# Designing a nanobody against RsfS

A phenylalanine on a helix, with a tyrosine right beside it, was the landmark of this site on the ribosomal silencing factor RsfS from Clostridia. The binder was a 124-residue nanobody. All structures and binding effects described here were predicted; none were measured.

The target: MIFEPRALVKVAVNAAEGKKATDITVLDIRKLSIIADYFVICSGRSSVHVQAVAREIMEAVEKETALQPRREGMREGRWVLLDYGDVVVHVFQEPERQFYNLERLWGDAPVVGMPVNL

The starting nanobody: QVQLQESGGGLVQAGGSLRLSCTTSGFTIKFYVLSWFRQAPGEEREFVGEINGNTGATRYADSVKGRFTISRDNAKNTFYLQMNSLKTEDTAVYYCARPRRWIPPTGLEYYGPWGQGTQVTVSS

Structure prediction before any mutation:
Amino acid sequence: MIFEPRALVKVAVNAAEGKKATDITVLDIRKLSIIADYFVICSGRSSVHVQAVAREIMEAVEKETALQPRREGMREGRWVLLDYGDVVVHVFQEPERQFYNLERLWGDAPVVGMPVNL
Amino acid sequence: QVQLQESGGGLVQAGGSLRLSCTTSGFTIKFYVLSWFRQAPGEEREFVGEINGNTGATRYADSVKGRFTISRDNAKNTFYLQMNSLKTEDTAVYYCARPRRWIPPTGLEYYGPWGQGTQVTVSS
């Protein structure tokens, strides 16, 4: 199956919004790395909220695509990574997000508008 | 290839200071969070602290806060651990480490390759 990465971003963003994730940012990293096309980065208020956001995203993506991600960090709920290949989703508690600051480390990456314009 | 090499260890009296260096090759430190670990005899490696190579932001284990400072010099591809007010419990082999990119560092298996480390011995 071929699934457009921008459509996957839209599913992930909508799920994150529905679960009240904050500061949802999409980075287009296609020209900066061969790792992925997009990072989706968002915040939860607590470990339980981060886990809930990550689960909502996984459920929504599985429903639309039947894809399962490689995941890391779910047990701790400080920084959960959902790796779908072309799209990598990061759900952070705010202290971890501020410290790692992936947006700064990929500072030349274009910030993609909210999913309406993908 | 990725290489990290620790240096600057030695024998120092309690209350003293020592500065360790981690010289790196095979990658650019400004794109990584870089960490210091230590291992006392018979114990597992424990986290000491880390620095975001891009922003310079740091954080530390509670046992060393206020006494240890991490810094970096991106031009030299090197980062440092300044250890002040040393205690006998700081005696250990010290290692610098880089995680795999962009994944949560949830265990020691997310770091490597490991070097031989540098011995710090704090005498009373």

Numbering runs sequentially along each chain, not by an antibody scheme. At the start, the binder's Val33 in CDR1 and Glu50, Ala57 and Arg59 in CDR2 surrounded that landmark, target Phe99. In CDR3, binder Trp102 lay against target Leu102, Leu105 and Trp106, while binder Ile103, Pro104 and Pro105 covered the strands bearing target Trp79 and Leu81. In each round, a script mutated the best design so far, the incumbent.

Round 1. Binder Trp102 to Gly and Ile103 to Thr gave a looser predicted hold than the starting design. These CDR3 residues had rested on the target's Leu102, Leu105, Trp106 and Leu81. The variant could not be placed reliably, but deleting an indole and making its neighbor polar plausibly left too little to cover that hydrophobic surface. Both mutations were dropped.

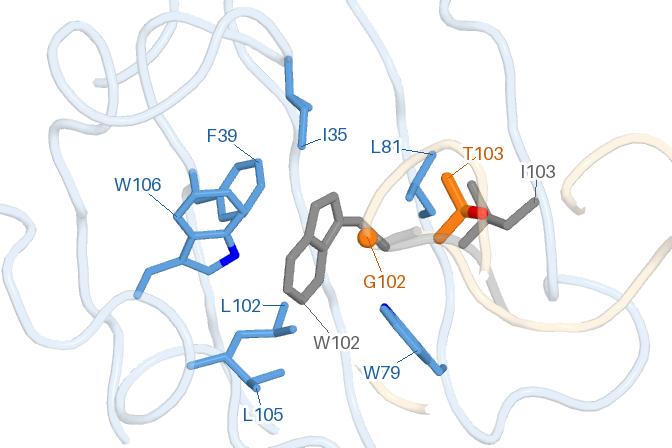
Binder Trp102 to Gly and Ile103 to Thr near target Leu81, Leu102, Leu105 and Trp106, with old side chains gray, new ones orange and target residues blue. In every panel, a dashed line is a polar contact in that particular model; only those that persist from model to model count as bonds in the text.

Round 2. The computed effect of binder Phe31 to Tyr and Ala57 to Leu was favorable, and the pair entered the incumbent. Either ring at CDR1 position 31 only grazed target Leu105. Position 57 stayed against target Phe99, where leucine may have offered more nonpolar surface, though neither mutation was tested alone.

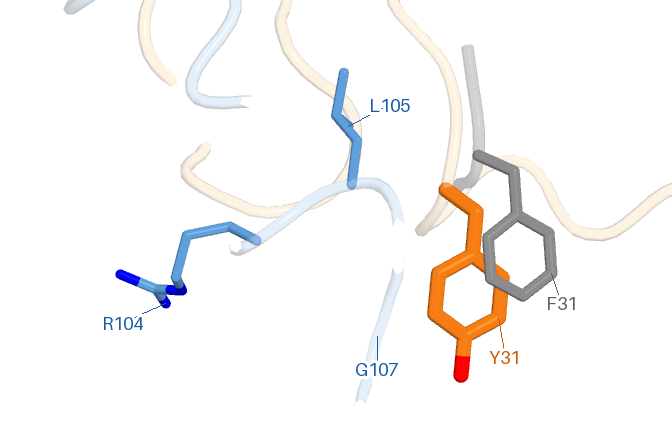
Binder Phe31 to Tyr beside target Arg104, Leu105 and Gly107.

Round 3. For binder Thr58 to Phe and Trp102 to Tyr, predicted binding was lower, and the incumbent stayed. Position 58 in CDR2 merely brushed target Phe99 before and after. In the incumbent, binder Trp102 nestled among target Ile35, Phe39, Leu81, Val88 and Trp106. Tyrosine reached only Ile35 and Phe39, suggesting that the smaller, more polar ring filled this pocket poorly.

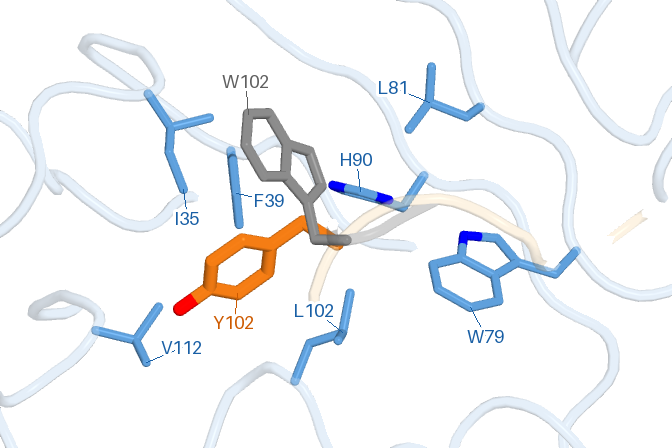
Binder Trp102 to Tyr among target Ile35, Phe39, Trp79 and Leu81.

Round 4. With binder Thr58 to Trp and Arg101 to Asp, modelled affinity declined, so neither was kept. Trp58 still only skimmed target Phe99, and CDR3 position 101 had no lasting target contact with either charge. Binder Trp102 even gained contact with target Leu102, so the contacts did not explain the decline.

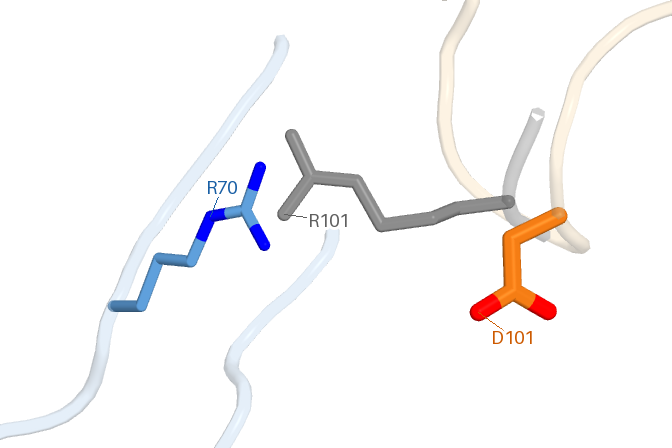
Binder Arg101 to Asp, shown with target Arg70.

Round 5. Bearing Tyr31 to Phe and Arg101 to Pro, the binder was predicted to bind about as strongly as before. Position 31 went from grazing target Leu105 to resting on target Pro110, while position 101 remained unengaged. Elsewhere, binder Asn54 lost its packing against target Arg104. The gain and loss may have cancelled, and the incumbent stayed.

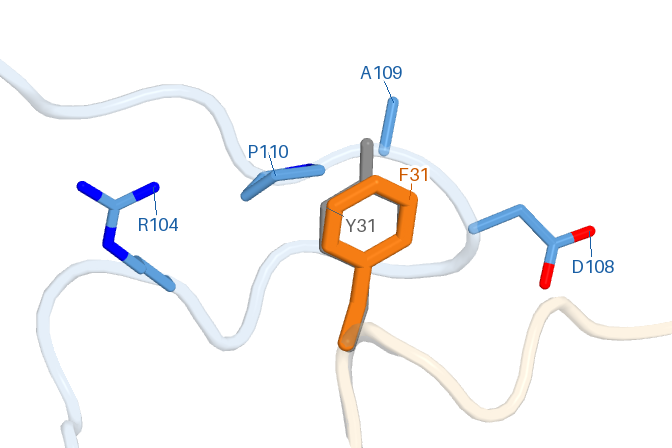
Binder Tyr31 to Phe near target Arg104 and Pro110, with the old binder laid onto the new pose.

Round 6. Binder Leu57 to Ser and Gly107 to Ser were expected to weaken binding and were discarded. Position 107 in CDR3 made no stable target contact either way. Ser57 still met target Phe99, but a small hydroxyl side chain was probably a poorer partner for the ring than leucine. Binder Asn54 again slipped off target Arg104.

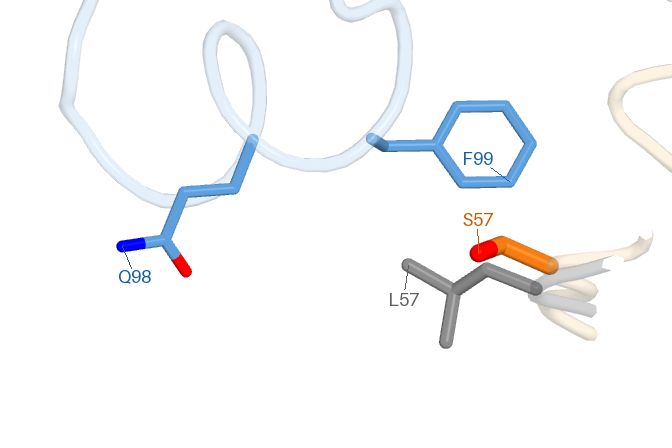
Binder Leu57 to Ser beside target Gln98 and Phe99.

Round 7. Judged against the incumbent, binder Arg59 to Tyr with Thr106 to Ser gave a far looser predicted hold and was set aside. Arg59 had lain against target Phe99 and formed a salt bridge with target Glu96, whereas Thr106 hardly reached target Gly73 and Glu76. No dependable structure emerged, but tyrosine cannot replace that positive charge, a likely cost.

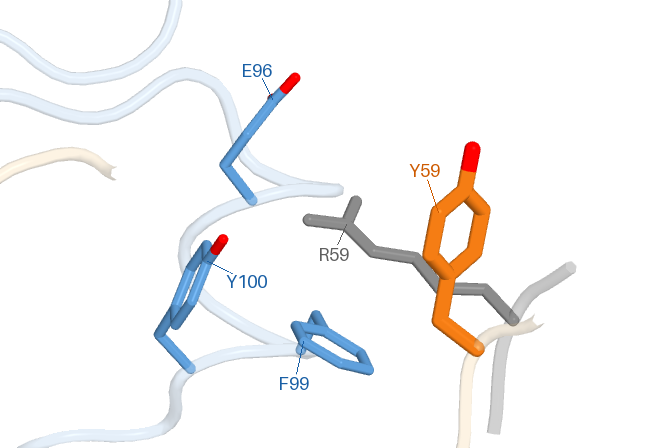
Binder Arg59 to Tyr with target Glu96, Phe99 and Tyr100.

Round 8. The predicted effect of binder Tyr31 to Thr and Glu50 to Pro was strongly detrimental, and both were dropped. Tyr31 had only brushed target Leu105, while Glu50 had pressed against target Phe99. The variant's placement was uncertain. Proline lacks a backbone amide hydrogen and may have distorted the start of CDR2, though losing the ring at 31 could also have mattered.

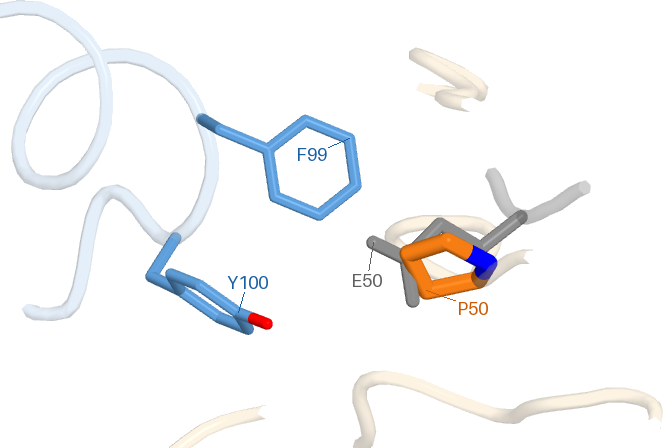
Binder Glu50 to Pro beside target Phe99 and Tyr100.

Round 9. For binder Asn54 to Leu and Tyr110 to Asp, computed binding was much lower, leaving the incumbent in place. Asn54 had leaned on target Arg104. Tyr110 had no persistent contact in the incumbent, although it had hydrogen-bonded to target Glu72 at the start. Leucine offers arginine no polar partner, and aspartate might repel Glu72, but without a trustworthy pose both explanations remained guesses.

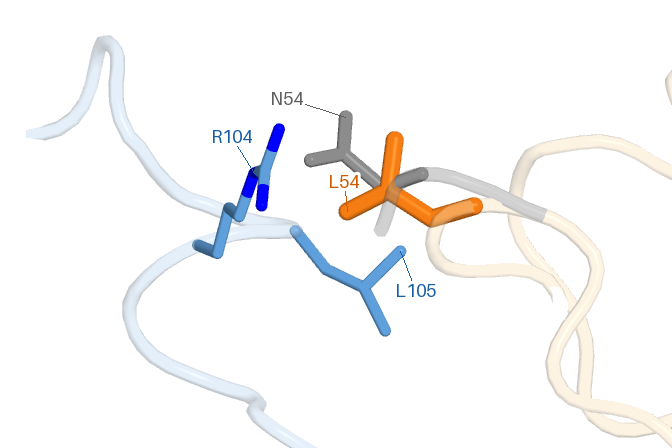
Binder Asn54 to Leu near target Arg104 and Leu105.

Round 10. With binder Val33 to Ala and Arg101 to Asp, predicted affinity fell sharply, and the pair was rejected. Val33 had sat against target Phe99 and Tyr100, while Arg101 had no regular partner. The new complex could not be modelled with confidence. Trimming valine may have opened a gap beside the rings, but Asp101 had also featured in the decline of round 4.

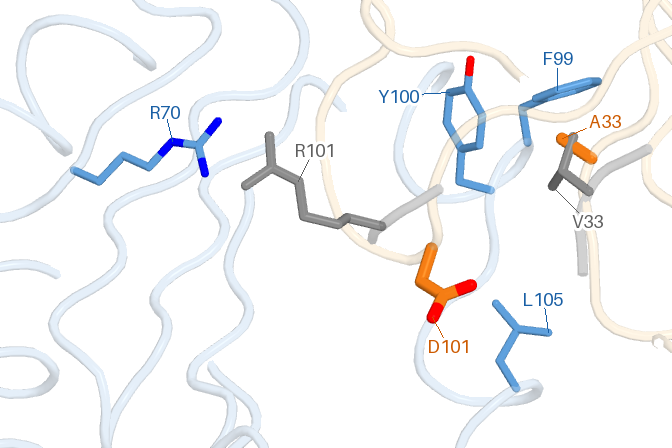
Binder Val33 to Ala and Arg101 to Asp with target Arg70, Phe99, Tyr100 and Leu105.

Round 11. Carrying Tyr31 to Phe and Pro105 to Ser, the binder was predicted to bind far less strongly, so the incumbent stood. Tyr31 had been marginal at the interface, but Pro105 had fitted against target Trp79 and Tyr100, bridging strand and helix. No reliable arrangement was found. Serine plausibly sacrificed both proline's fit against aromatic rings and its stiffening of CDR3.

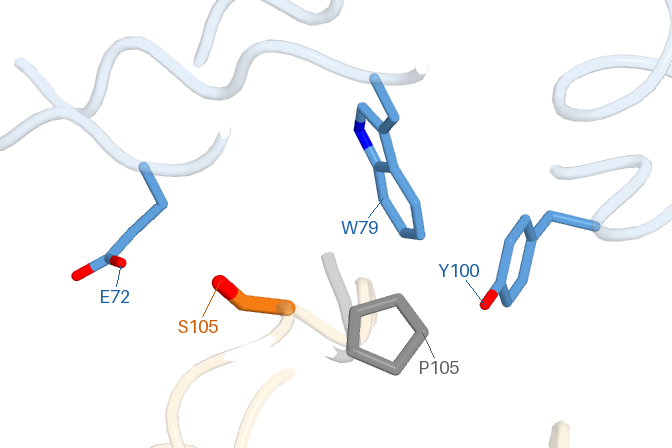
Binder Pro105 to Ser beside target Glu72, Trp79 and Tyr100.

Round 12. Binder Thr55 to Glu and Ile103 to Ser were expected to weaken binding and were not kept. Glu55 preserved the packing against target Arg104 and added a salt bridge to it. Ser103, however, only grazed target Glu72, Trp79 and Leu81, where isoleucine had rested on Leu81. Binder Asn52 gained packing with target Phe99 but lost its hydrogen bond to the target's Tyr100 backbone, and binder Trp102 left target Ile35. The new charge pair apparently could not cover these losses.

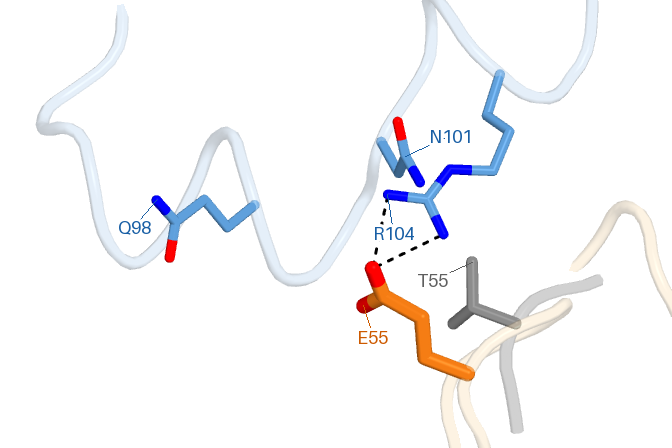
Binder Thr55 to Glu near target Gln98, Asn101 and Arg104.

Round 13. After binder Tyr31 to Leu and Arg101 to Ser, the modelled hold was far looser than the incumbent's, and both were dropped. Leucine skimmed target Leu105 just as tyrosine had, and position 101 still had no steady partner. Nothing in the contacts accounted for so large a fall.

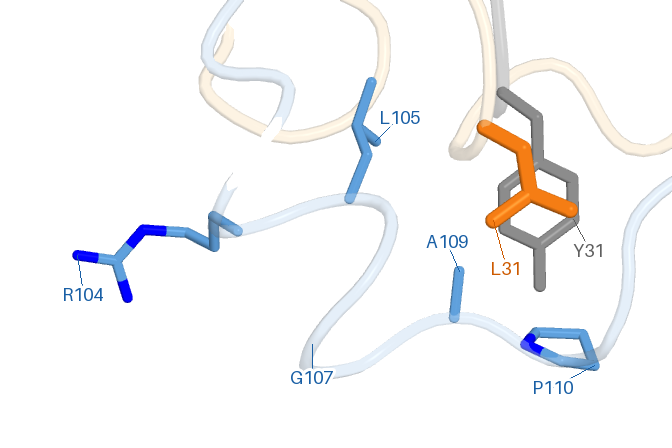
Binder Tyr31 to Leu near target Arg104, Leu105 and Pro110.

Round 14. The computed effect of binder Lys30 to Arg and Tyr31 to Phe was severely detrimental, and the incumbent remained. Both CDR1 positions stayed at the fringe of target Leu105, and binder Asn54 gained a hydrogen bond to the backbone of target Arg104. The contacts left the cost of these conservative mutations unexplained.

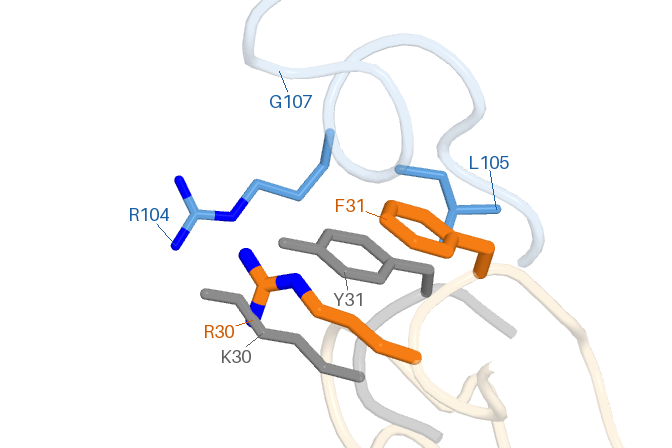
Binder Lys30 to Arg and Tyr31 to Phe beside target Arg104, Leu105 and Gly107.

Round 15. For binder Tyr31 to Phe and Arg100 to Pro, predicted binding was much higher, making this the new incumbent. Position 31 still only brushed target Leu105, and position 100 had no lasting contact before or after. The gains lay elsewhere: binder Thr55 settled against target Asn101, and the backbone of binder Arg101 hydrogen-bonded to target Trp106. Proline may have held CDR3 in a better shape. Phe31 had brought no improvement in other pairings, but Pro100 was never tested alone.

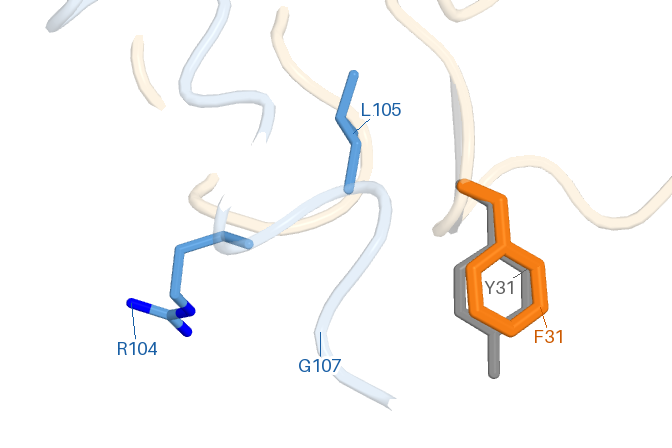
Binder Tyr31 to Phe with target Arg104, Leu105 and Gly107.

Round 16. With binder Asn54 to Glu and Arg59 to Tyr, modelled affinity declined steeply, and neither was retained. Glu54 traded hydrogen bonds to target Arg104 for a salt bridge. Tyr59 scarcely reached target Arg78 and Phe99, giving up arginine's packing, its salt bridge to target Glu96 and its hydrogen bond to target Tyr100. Binder Glu50 picked up a bond to Tyr100, but binder Asn52 lost its own, and binder Thr55 left target Asn101 and Arg104. Together with round 7, this suggested that Arg59 helped anchor CDR2.

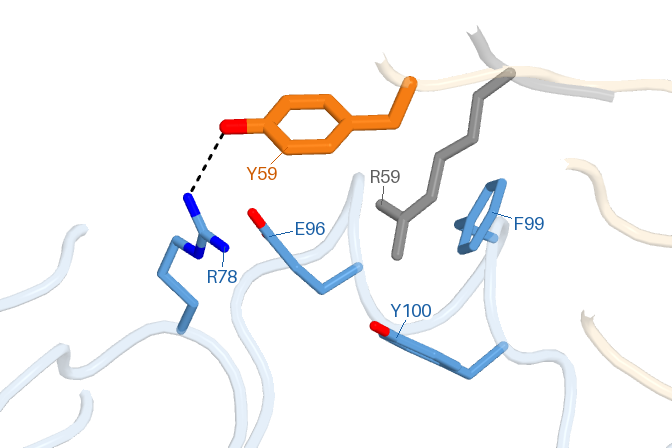
Binder Arg59 to Tyr among target Arg78, Glu96, Phe99 and Tyr100.

Round 17. Bearing Thr55 to Leu and Arg101 to Tyr, the binder was predicted to bind much less strongly, and the incumbent held. Arg101 had by now come to lie against target Trp106, hydrogen-bonding to it and to the backbone of target Leu105. Tyrosine rested on target Ile35 and Leu105 without those bonds, and binder Trp102 also lost Trp106. Leu55 kept target Asn101, but both it and binder Asn54 stopped packing against target Arg104. Either loop could have been responsible.

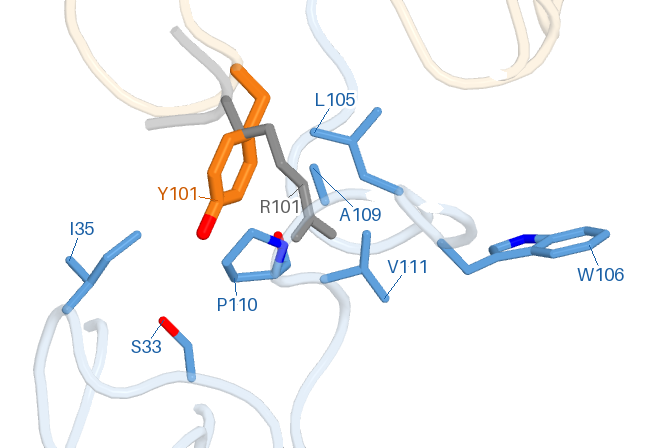
Binder Arg101 to Tyr near target Ile35, Leu105 and Trp106.

Round 18. Binder Thr55 to Trp and Thr106 to His were expected to weaken binding greatly and were discarded. Trp55 stayed against target Asn101 and Arg104. His106 turned glancing contacts into a hydrogen bond with target Glu72 and packing against target Gly73. Yet binder Asn54 and Arg101 lost hydrogen bonds to target Arg104 and Trp106, respectively, and binder Pro105 left target Tyr100. The added bulk may have nudged both loops out of place.

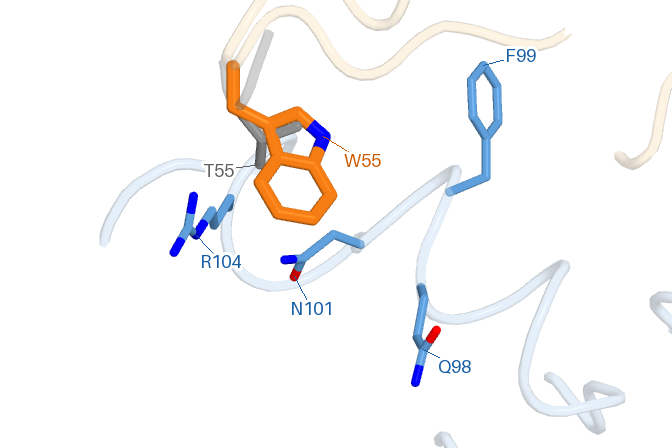
Binder Thr55 to Trp beside target Gln98, Phe99, Asn101 and Arg104.

The best design overall came from round 15, with far better predicted binding than the start and a confidently modelled interface. Position 31 had returned to phenylalanine, leaving Ala57 to Leu and Arg100 to Pro as the net mutations.

The final nanobody: QVQLQESGGGLVQAGGSLRLSCTTSGFTIKFYVLSWFRQAPGEEREFVGEINGNTGLTRYADSVKGRFTISRDNAKNTFYLQMNSLKTEDTAVYYCARPPRWIPPTGLEYYGPWGQGTQVTVSS

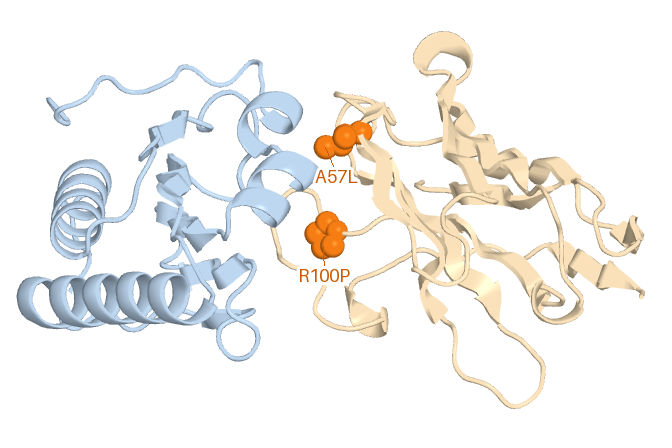
The whole final complex, with the target pale blue, the binder pale orange and the changed side chains, Leu57 and Pro100, as orange spheres.

The predictions favored a binder that enclosed target Phe99 and Tyr100. That meant nonpolar side chains at binder positions 33 and 57, Glu50 alongside, Asn52 bonding to the target backbone, and Arg59 supplying a positive charge for target Glu96. Near target Asn101 and Arg104, the compact, polar Asn54 and Thr55 of the binder outlasted larger or charged replacements.

In CDR3, they favored tryptophan at 102 for the target's hydrophobic pocket, isoleucine at 103 against target Leu81, and prolines at 104 and 105 over target Trp79, although 104 was never varied. Proline at binder position 100 accompanied the best fit, with the neighboring Arg101 engaging target Leu105 and Trp106.

Because mutations came in pairs, these preferences remained inferences. The predictions argued against shrinking the binder's hydrophobic contacts or making them polar, replacing Arg59 with tyrosine, putting proline at 50, and adding bulk at 55, 58 or 106. A new salt bridge or hydrogen bond did not rescue the variants that also disturbed the surrounding fit.